The binder, a nanobody, covered a largely helical surface near the end of the target chain, together with a few neighboring strand and loop residues. The target was fumarate hydratase from an unclassified Candidatus Bathyarchaeota organism, and the sequence used may be one domain of it.

Target: MEFELKTPVKEVSKLKAGDVVYLTGLVATMRDRATRKLIELAKGGLKPPMDLAGIPVFHCGPVVRRIESTWVVEAMGPTTSARMEPLLEDFLKFSGVKLIIGKGGFSGASTRLFKTHEVVYCALPGGVSAILSKAVKRVCSVYWLELGLPEAVWILEVDRLGPMVVAIDCHGVNIYSEVRREALRKLRGCR

Starting nanobody: QVQLQESGGGLVQPGGSLRLSCAASGSIPDISSDGWYRQPPGKQREWVATITRKNLKFYADSVKGRFAISRDNAKNTVYLQMNDLKPEDTAVYYCNANVKNPQSWGQGTQVTVSS

Computed backbone of the complex, before any changes:
């Protein structure tokens, strides 16, 4: 099915693996350093400067340029989500995020976390970074610029960001695991 | 019945590029994921890449960042763009659509990366 969702996204149980999603509203970019910093603050009992509850998180280091007193996103392609897999459980526990966007997905072992926390993972088609930036209406805010431009948390207002595919749902389906299992099945008997 | 034909192989130097094609002919069920596989000399056939009908792309770890799978639905053709080729990419490359008979393989196309 195809869904048009407005942020904040508070529940995702109606989404199933294979569904197509478009997002309108606020999206946050996060990579390795920002994800780690959020977790470290939360474990220390400290409040991060941004509230991510229900805000989709895009695993992305956008290419940005400053024009006068504002920021413009020039390119916005996904980074590999597996880099954040060691941080995933703590991130879901502390952030309140319900929808993660990236590429490459997560291992079958992480599938249970999406079920437990009722979160979905949406994959972007490859080679779309310049097209995705056209969905950005404005940069609303930025946090943690000291981490470097691609590692900062960029809060973006987007209009129909997508298409993206639900690749891990909260019902125990992980398309990345299914593709590998099917490939192995096809290879049996090739000896 | 569906017939698959691989093409685009050849001899290249390390760091070079090739684009492989998998053309489908006949009546094609529009229900399967398409994939590339390879068999290096003296080794078992291994998975390389898959593209789903929703255009999700999946890669073996050994080729991530160097290979790109794509599809042209108007031509019923799946492509494998191979960049930054290495001697270990030397293999016969096969395409396989997920139709009823996954044991049906074509002749493949030879890729040789020689230093």
């Amino acid at each position: 099915m195809e869904f048009e969702l407005k942020t904040p996204v508070k529940e995702v149980s109606k989404l199933k693996a294979g569904d197509v999603v478009y997002l309108t509203g606020l999206v946050a970019t996060m990579r390795d350093r920002a994800t780690r910093k959020l977790i470290e603050l939360a474990k220390g009992g400290l409040k991060p400067p941004m509230d991510l509850a229900g805000i989709p998180v895009f695993h992305c280091g956008p290419v940005v340029r400053r024009i006068e007193s504002t920021w413009v996103v020039e390119a916005m392609g996904p980074t590999t989500s597996a880099r954040m897999e060691p941080l995933l459980e703590d991130f879901l526990k502390f952030s309140g995020v319900k929808l993660i966007i990236g590429k490459g997905g997560f291992s079958g072992a992480s599938t249970r976390l999406f079920k437990t926390h009722e979160v979905v993972y949406c994959a972007l088609p490859g080679g779309v970074s310049a097209i995705l930036s056209k969905a950005v209406k404005r940069v609303c805010s930025v946090y943690w610029l000291e981490l470097g431009l691609p590692e900062a948390v960029w809060i973006l207002e987007v209009d129909r960001l997508g298409p993206m595919v639900v690749a891990i749902d909260c019902h125990g389906v992980n398309i990345y695991s299914e593709v590998r299992r099917e490939a192995l099945r096809k290879l049996r008997g090739c000896r | 019945q569906v017939q698959l034909q691989e093409s685009g192989g050849g001899l290249v130097q390390p760091g070079g590029s090739l684009r492989l094609s998998c053309a489908a002919s006949g009546s094609i069920p529009d229900i399967s994921s398409d994939g590339w596989y390879r068999q290096p000399p003296g080794k078992q056939r291994e998975w390389v890449a898959t593209i789903t009908r929703k255009n999700l792309k999946f890669y073996a770890d050994s080729v991530k960042g160097r290979f790109a799978i794509s599809r042209d639905n108007a031509k019923n053709t799946v492509y494998l763009q191979m960049n930054d080729l290495k001697p270990e990419d030397t293999a016969v490359y096969y395409c396989n659509a997920n139709v009823k008979n996954p044991q049906s393989w074509g002749q493949g196309t030879q890729v040789t990366v020689s230093s």

Numbering is sequential along each chain and follows no antibody scheme. Structures and effects on binding were all computed by a predictive model, not measured. Each round changed the running best, initially the starting nanobody, and all substitutions were in the binder.

## Round 1: positions 96 and 102

N96->V and P102->Y changed CDR3. N96 had packed against and hydrogen-bonded to target K186, while P102 had no lasting contact. The predicted effect on binding was strongly unfavorable. The model could not place the variant reliably. Valine's side chain cannot hydrogen-bond, but the bulky tyrosine could also have been responsible.

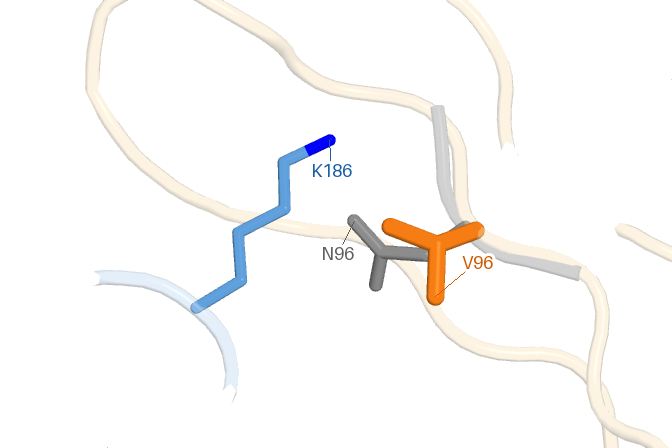
N96->V near target K186, overlaid on the earlier pose, with the old side chain gray, the new one orange and target residues blue. Each close-up shows one of several predicted models, with close polar atoms joined by dashes; the text follows the consensus of the predictions, so the two can differ.

## Round 2: positions 54 and 97

K54->G in CDR2 came with A97->P in CDR3. K54 had hydrogen-bonded to the backbone of target G18 and rested on V20 and V165; A97 had grazed target K186. Adding the pair was expected to tighten binding, and it entered the running best.

G54 only skimmed target P125 and V165, and binder Q44 stopped packing against target R191, but the P97 backbone gained a hydrogen bond to K186. Proline may have steadied CDR3, although neither substitution was tested alone.

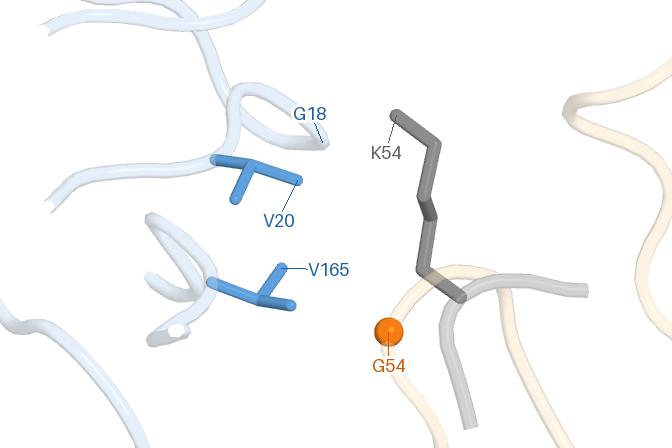
K54->G with target G18, V20 and V165.

## Round 3: position 50

T50->S trimmed a CDR2 residue that lay against target V179. The model expected binding to hold, and the running best kept threonine. Serine barely reached V179, suggesting that the missing methyl group had contributed little.

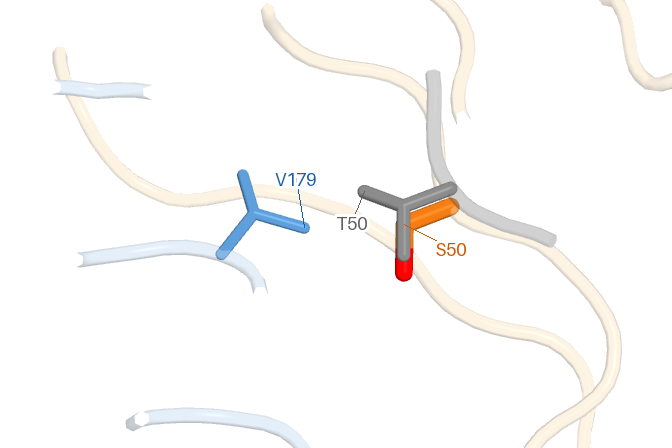
T50->S with target V179.

## Round 4: positions 54 and 56

G54->D and L56->D made CDR2 more acidic. G54 had brushed target P125 and V165, and L56 had packed against A123. The computed effect was strongly unfavorable. No dependable pose emerged, plausibly because carboxylates are costly to strip of water against such a nonpolar patch.

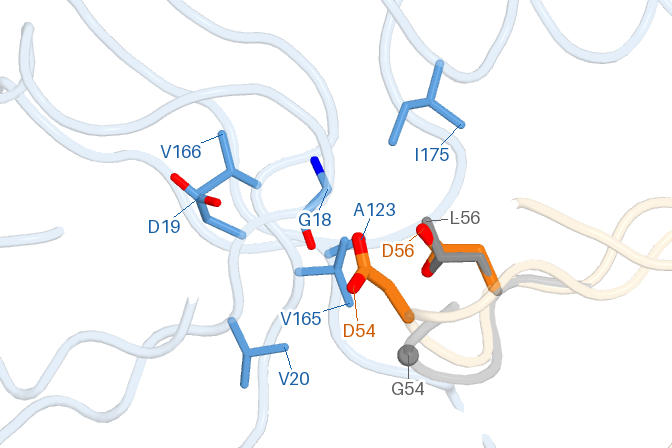
L56->D and G54->D overlaid on the earlier pose, near target G18, V20, A123, V165 and I175.

## Round 5: positions 52 and 54

T52->I and G54->Y enlarged CDR2 residues that had only light contacts, T52 with target I175 and V179, and G54 with P125 and V165. Adding them was predicted to make little difference, and neither was kept.

Y54 lay against target V20, P163 and V165, while I52 grazed I175. Binder W47 gained target R180, but binder N98 lost target E182, so gains and losses may have cancelled.

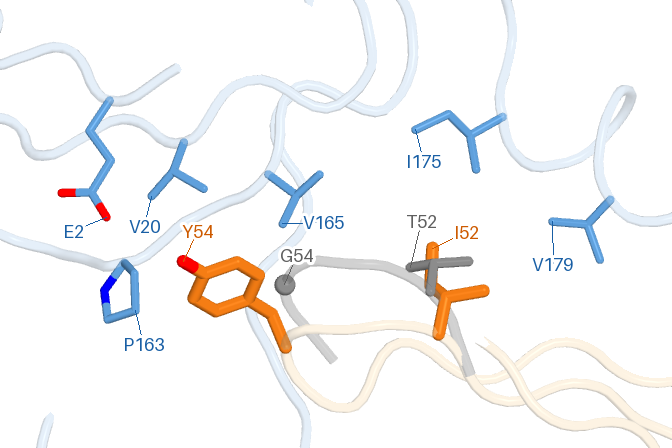
G54->Y and T52->I with target V20, P163, V165, I175 and V179.

## Round 6: position 96

N96->Q lengthened the CDR3 amide that engaged target K186 through packing and through backbone and side-chain hydrogen bonds. The model expected binding to stay level, so asparagine remained.

Q96 retained only the packing. In the framework, W105 gained contact with target L187 and a hydrogen bond to the C190 backbone, while binder R45 lost C190. The new contacts may have offset the lost ones.

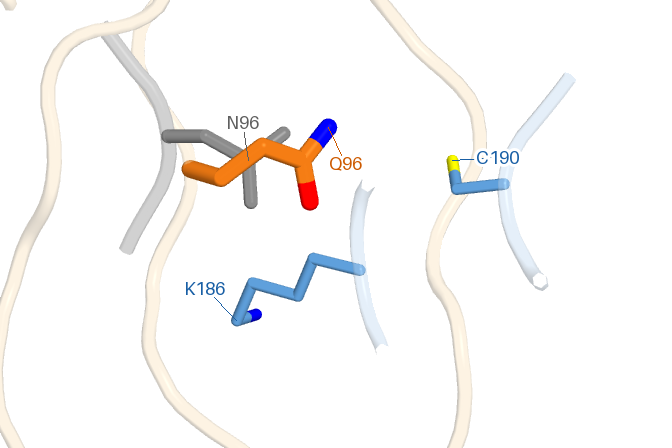
N96->Q with target K186 and C190.

## Round 7: positions 56 and 58

L56->N and F58->M altered CDR2, where L56 had met target A123 and F58 had covered I175, Y176 and V179. The predicted effect was heavily unfavorable. The variant had no trustworthy pose. A polar amide may have suited leucine's nonpolar surroundings poorly, though this round alone could not separate the substitutions.

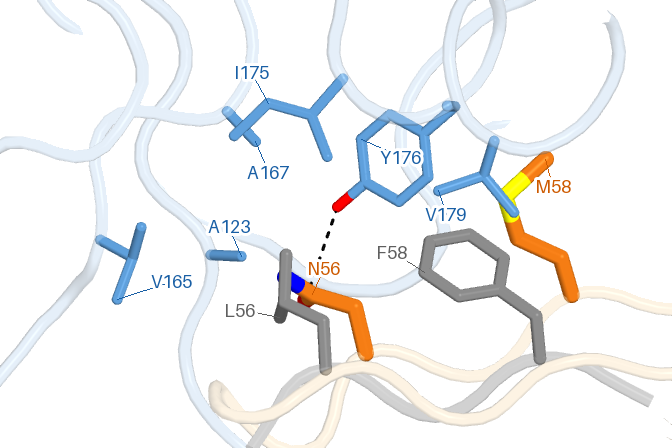
L56->N and F58->M with target A123, V165, I175, Y176 and V179.

## Round 8: positions 54 and 98

G54->D was paired with N98->E in CDR3. G54 had skimmed target P125 and V165, and N98 had rested on E182. Adding them was expected to make binding much weaker.

D54 packed against target G18 and V165, and binder L56 lost target A123. E98 touched target K186 and E182, bringing like charges together at the latter. Repulsion was a likely cause, though the aspartate may have contributed.

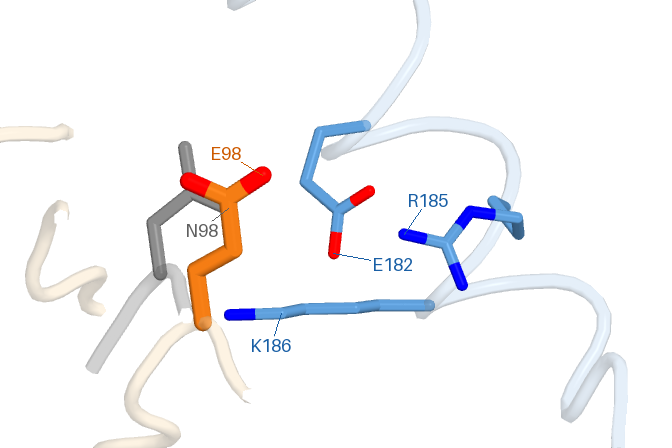
N98->E with target E182, R185 and K186.

## Round 9: positions 55 and 97

N55->R replaced a CDR2 residue that grazed target P125, and P97->D replaced the proline whose backbone bonded to target K186. The model expected binding to fall sharply. With no reliable pose, contacts could not explain the loss.

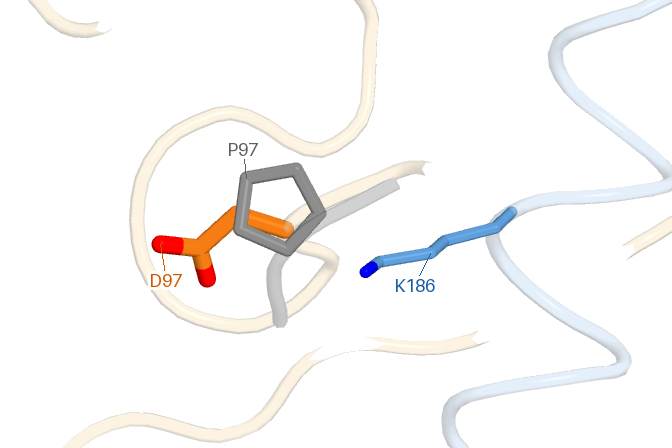
P97->D overlaid on the earlier pose, near target K186.

## Round 10: positions 54 and 99

G54->P came with V99->L in CDR3. G54 had lightly touched target P125 and V165, while V99 had no stable contact. The computed effect was neutral, and neither was carried forward. P54 settled against V165 and L99 stayed unengaged, suggesting that position 54 did not need glycine's flexibility.

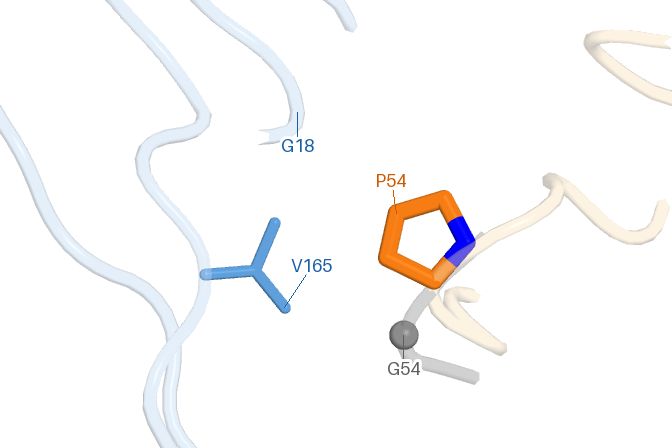
G54->P with target G18 and V165.

## Round 11: positions 52 and 98

T52->D and N98->Q were tried together. T52 had brushed target I175 and V179, and N98 had packed against E182. Adding the pair was predicted to weaken binding greatly. The model found no convincing placement. A charge beside nonpolar residues or a poorly fitting longer amide could have been the cause.

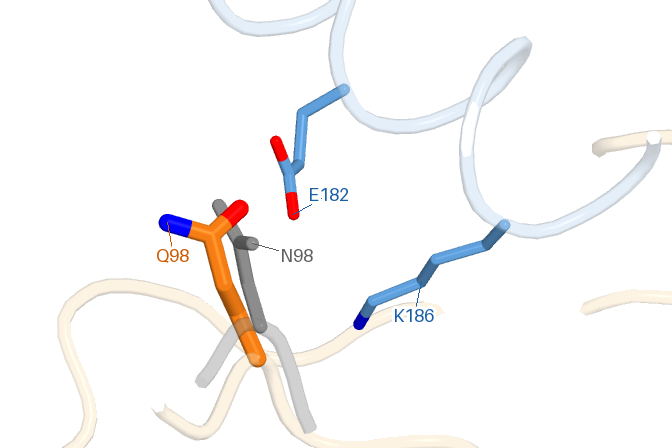
N98->Q overlaid on the earlier pose, near target E182 and K186.

## Round 12: position 58

F58->M, now alone, replaced the ring lying on target I175, Y176 and V179. The model expected binding to rise, and the variant became the running best.

M58 kept Y176 and V179 and exchanged I175 for R180. Binder W47 also reached R180, and binder L56 shifted from target A123 to Y176. Flexible methionine probably fitted this helical surface better than a rigid ring. The result also pointed to L56->N as the likely problem in round 7.

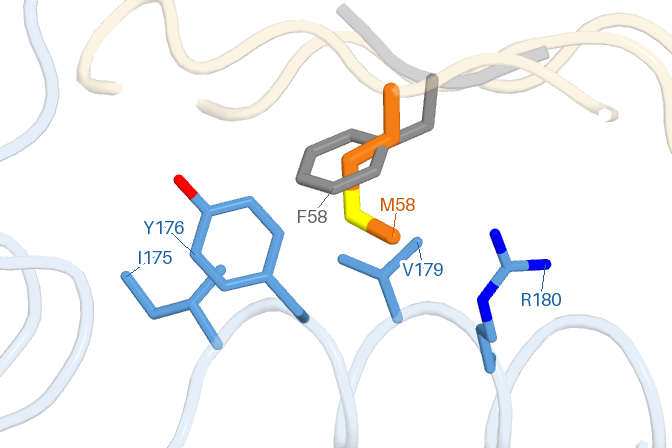
F58->M with target I175, Y176, V179 and R180.

## Round 13: positions 59 and 97

Y59->F changed a CDR2 residue that just reached target R180, and P97->I changed the residue whose backbone bonded to target K186. The predicted effect was negligible, and the running best stood.

F59 made no lasting contact and I97 merely grazed K186. Binder Y37 and W47 lost their packing against K186 and R180, respectively. Apparently neither the proline nor its hydrogen bond was indispensable.

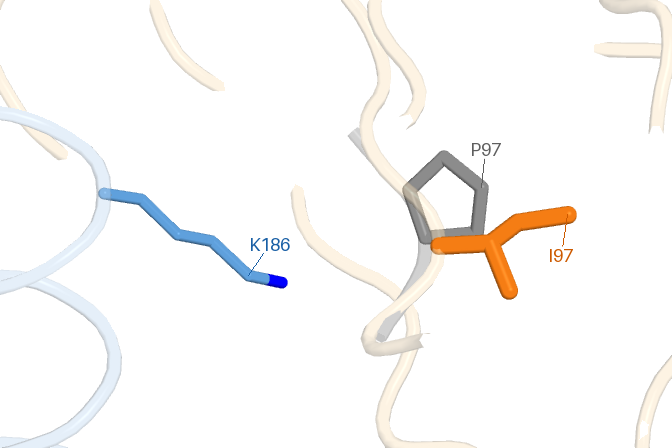
P97->I with target K186.

## Round 14: positions 58 and 98

M58->F was combined with N98->L. M58 had covered target Y176, V179 and R180, and N98 had touched E182. Adding these was expected to make binding far weaker.

F58 returned to its earlier contacts, binder L56 left target Y176 for A123 and V165, and binder W47 lost R180. L98 met target K186 instead of E182, and binder P102 also reached K186. Undoing round 12 probably explained part of the loss, but its size suggested a cost from leucine too.

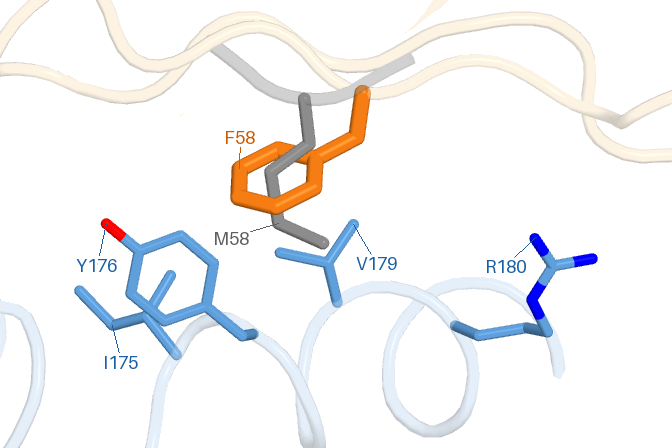
M58->F with target I175, Y176, V179 and R180.

## Round 15: position 56

L56->W enlarged the CDR2 leucine that now lay against target I175 and Y176. The model expected binding to drop steeply. It could not position the variant with confidence. Since tryptophan is also hydrophobic, size or shape was the likely obstacle.

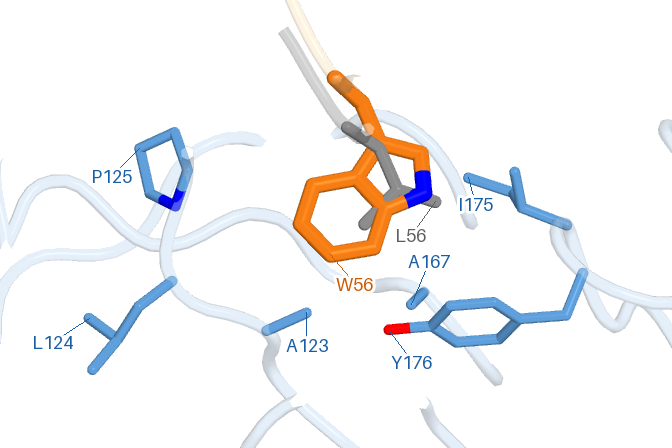
L56->W with target A123, P125, A167, I175 and Y176.

## Round 16: positions 56 and 59

L56->N and Y59->G changed CDR2, where L56 had rested on target I175 and Y176 and Y59 had grazed R180. The computed effect was strongly unfavorable. No reliable pose resulted. Losing leucine's nonpolar packing was again a plausible cause, and glycine may also have loosened the local fold.

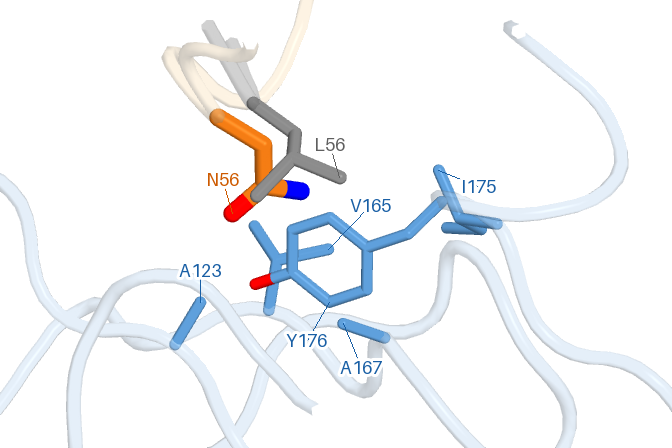
L56->N with target A123, V165, A167, I175 and Y176.

## Round 17: positions 52 and 103

T52->S in CDR2 came with Q103->F in CDR3. T52 had skimmed target I175 and V179, while Q103 had no persistent contact. Adding them was predicted to tighten binding, and both joined the running best.

S52 kept the light contacts, and F103 packed against target K186. Binder R53 gained packing with target I175 and a salt bridge to E178; binder L56 gained V165, while binder W47 lost R180. The ring may have covered lysine's hydrocarbon stem, and serine may have let CDR2 settle closer, but their contributions were not separated.

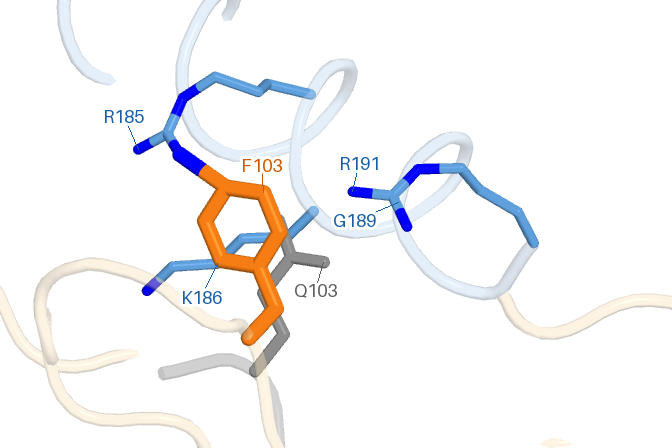
Q103->F with target R185, K186, G189 and R191.

## Round 18: positions 58 and 98

M58->D and N98->K introduced charges where M58 had lain on target Y176, V179 and R180, and N98 on E182. The model expected binding to fall a long way. No credible pose emerged, despite the opposite charges on R180 and E182. Losing methionine's nonpolar packing may have outweighed any attraction, and lysine may also have fitted poorly.

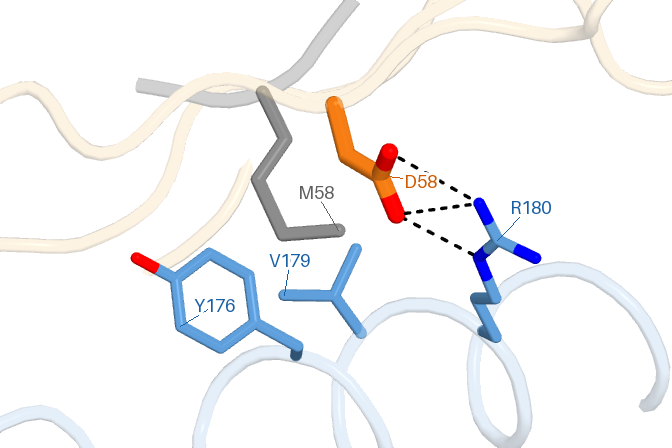
M58->D with target Y176, V179 and R180.

## The resulting design

The best design overall came from round 17 and carried T52->S, K54->G, F58->M, A97->P and Q103->F. It was predicted to bind far better than the start, with a confidently modelled interface.

Final nanobody: QVQLQESGGGLVQPGGSLRLSCAASGSIPDISSDGWYRQPPGKQREWVATISRGNLKMYADSVKGRFAISRDNAKNTVYLQMNDLKPEDTAVYYCNPNVKNPFSWGQGTQVTVSS

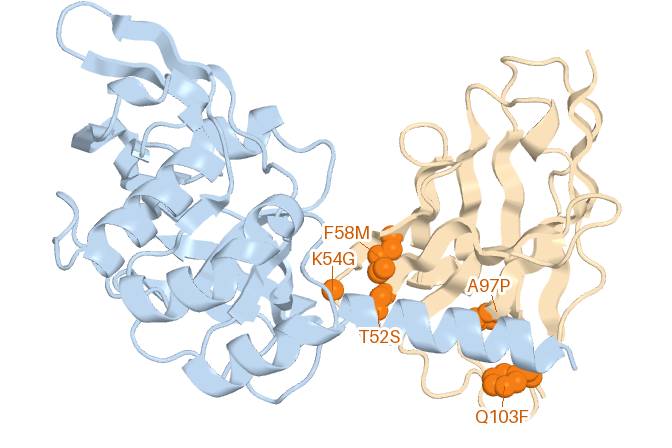
The final complex, with the target pale blue, the binder pale orange and side chains that differ from the start as orange spheres.

## What the target wanted

The predictions favored nonpolar packing along the target's helical surface. Binder framework residues Y37, R45, W47 and W105 together covered target A183, K186, L187 and C190, though none was varied. In CDR2, the preferred side chains were medium-sized and hydrophobic: leucine at 56 against target V165, I175 and Y176, and methionine at 58 against Y176, V179 and R180. Binder R53 supplied a positive partner for target E178.

In CDR3, the favored arrangement surrounded target K186 with an amide at 96, the backbone of 97 and an aromatic ring at 103, and kept asparagine at 98 beside target E182. Binder positions 50, 54 and 99 tolerated the uncharged replacements tried.

The predictions argued against a very bulky or polar residue at 56. They also disfavored every variant that replaced N98 or put aspartate at 52, 54, 56, 58 or 97, although those substitutions were only tested in pairs.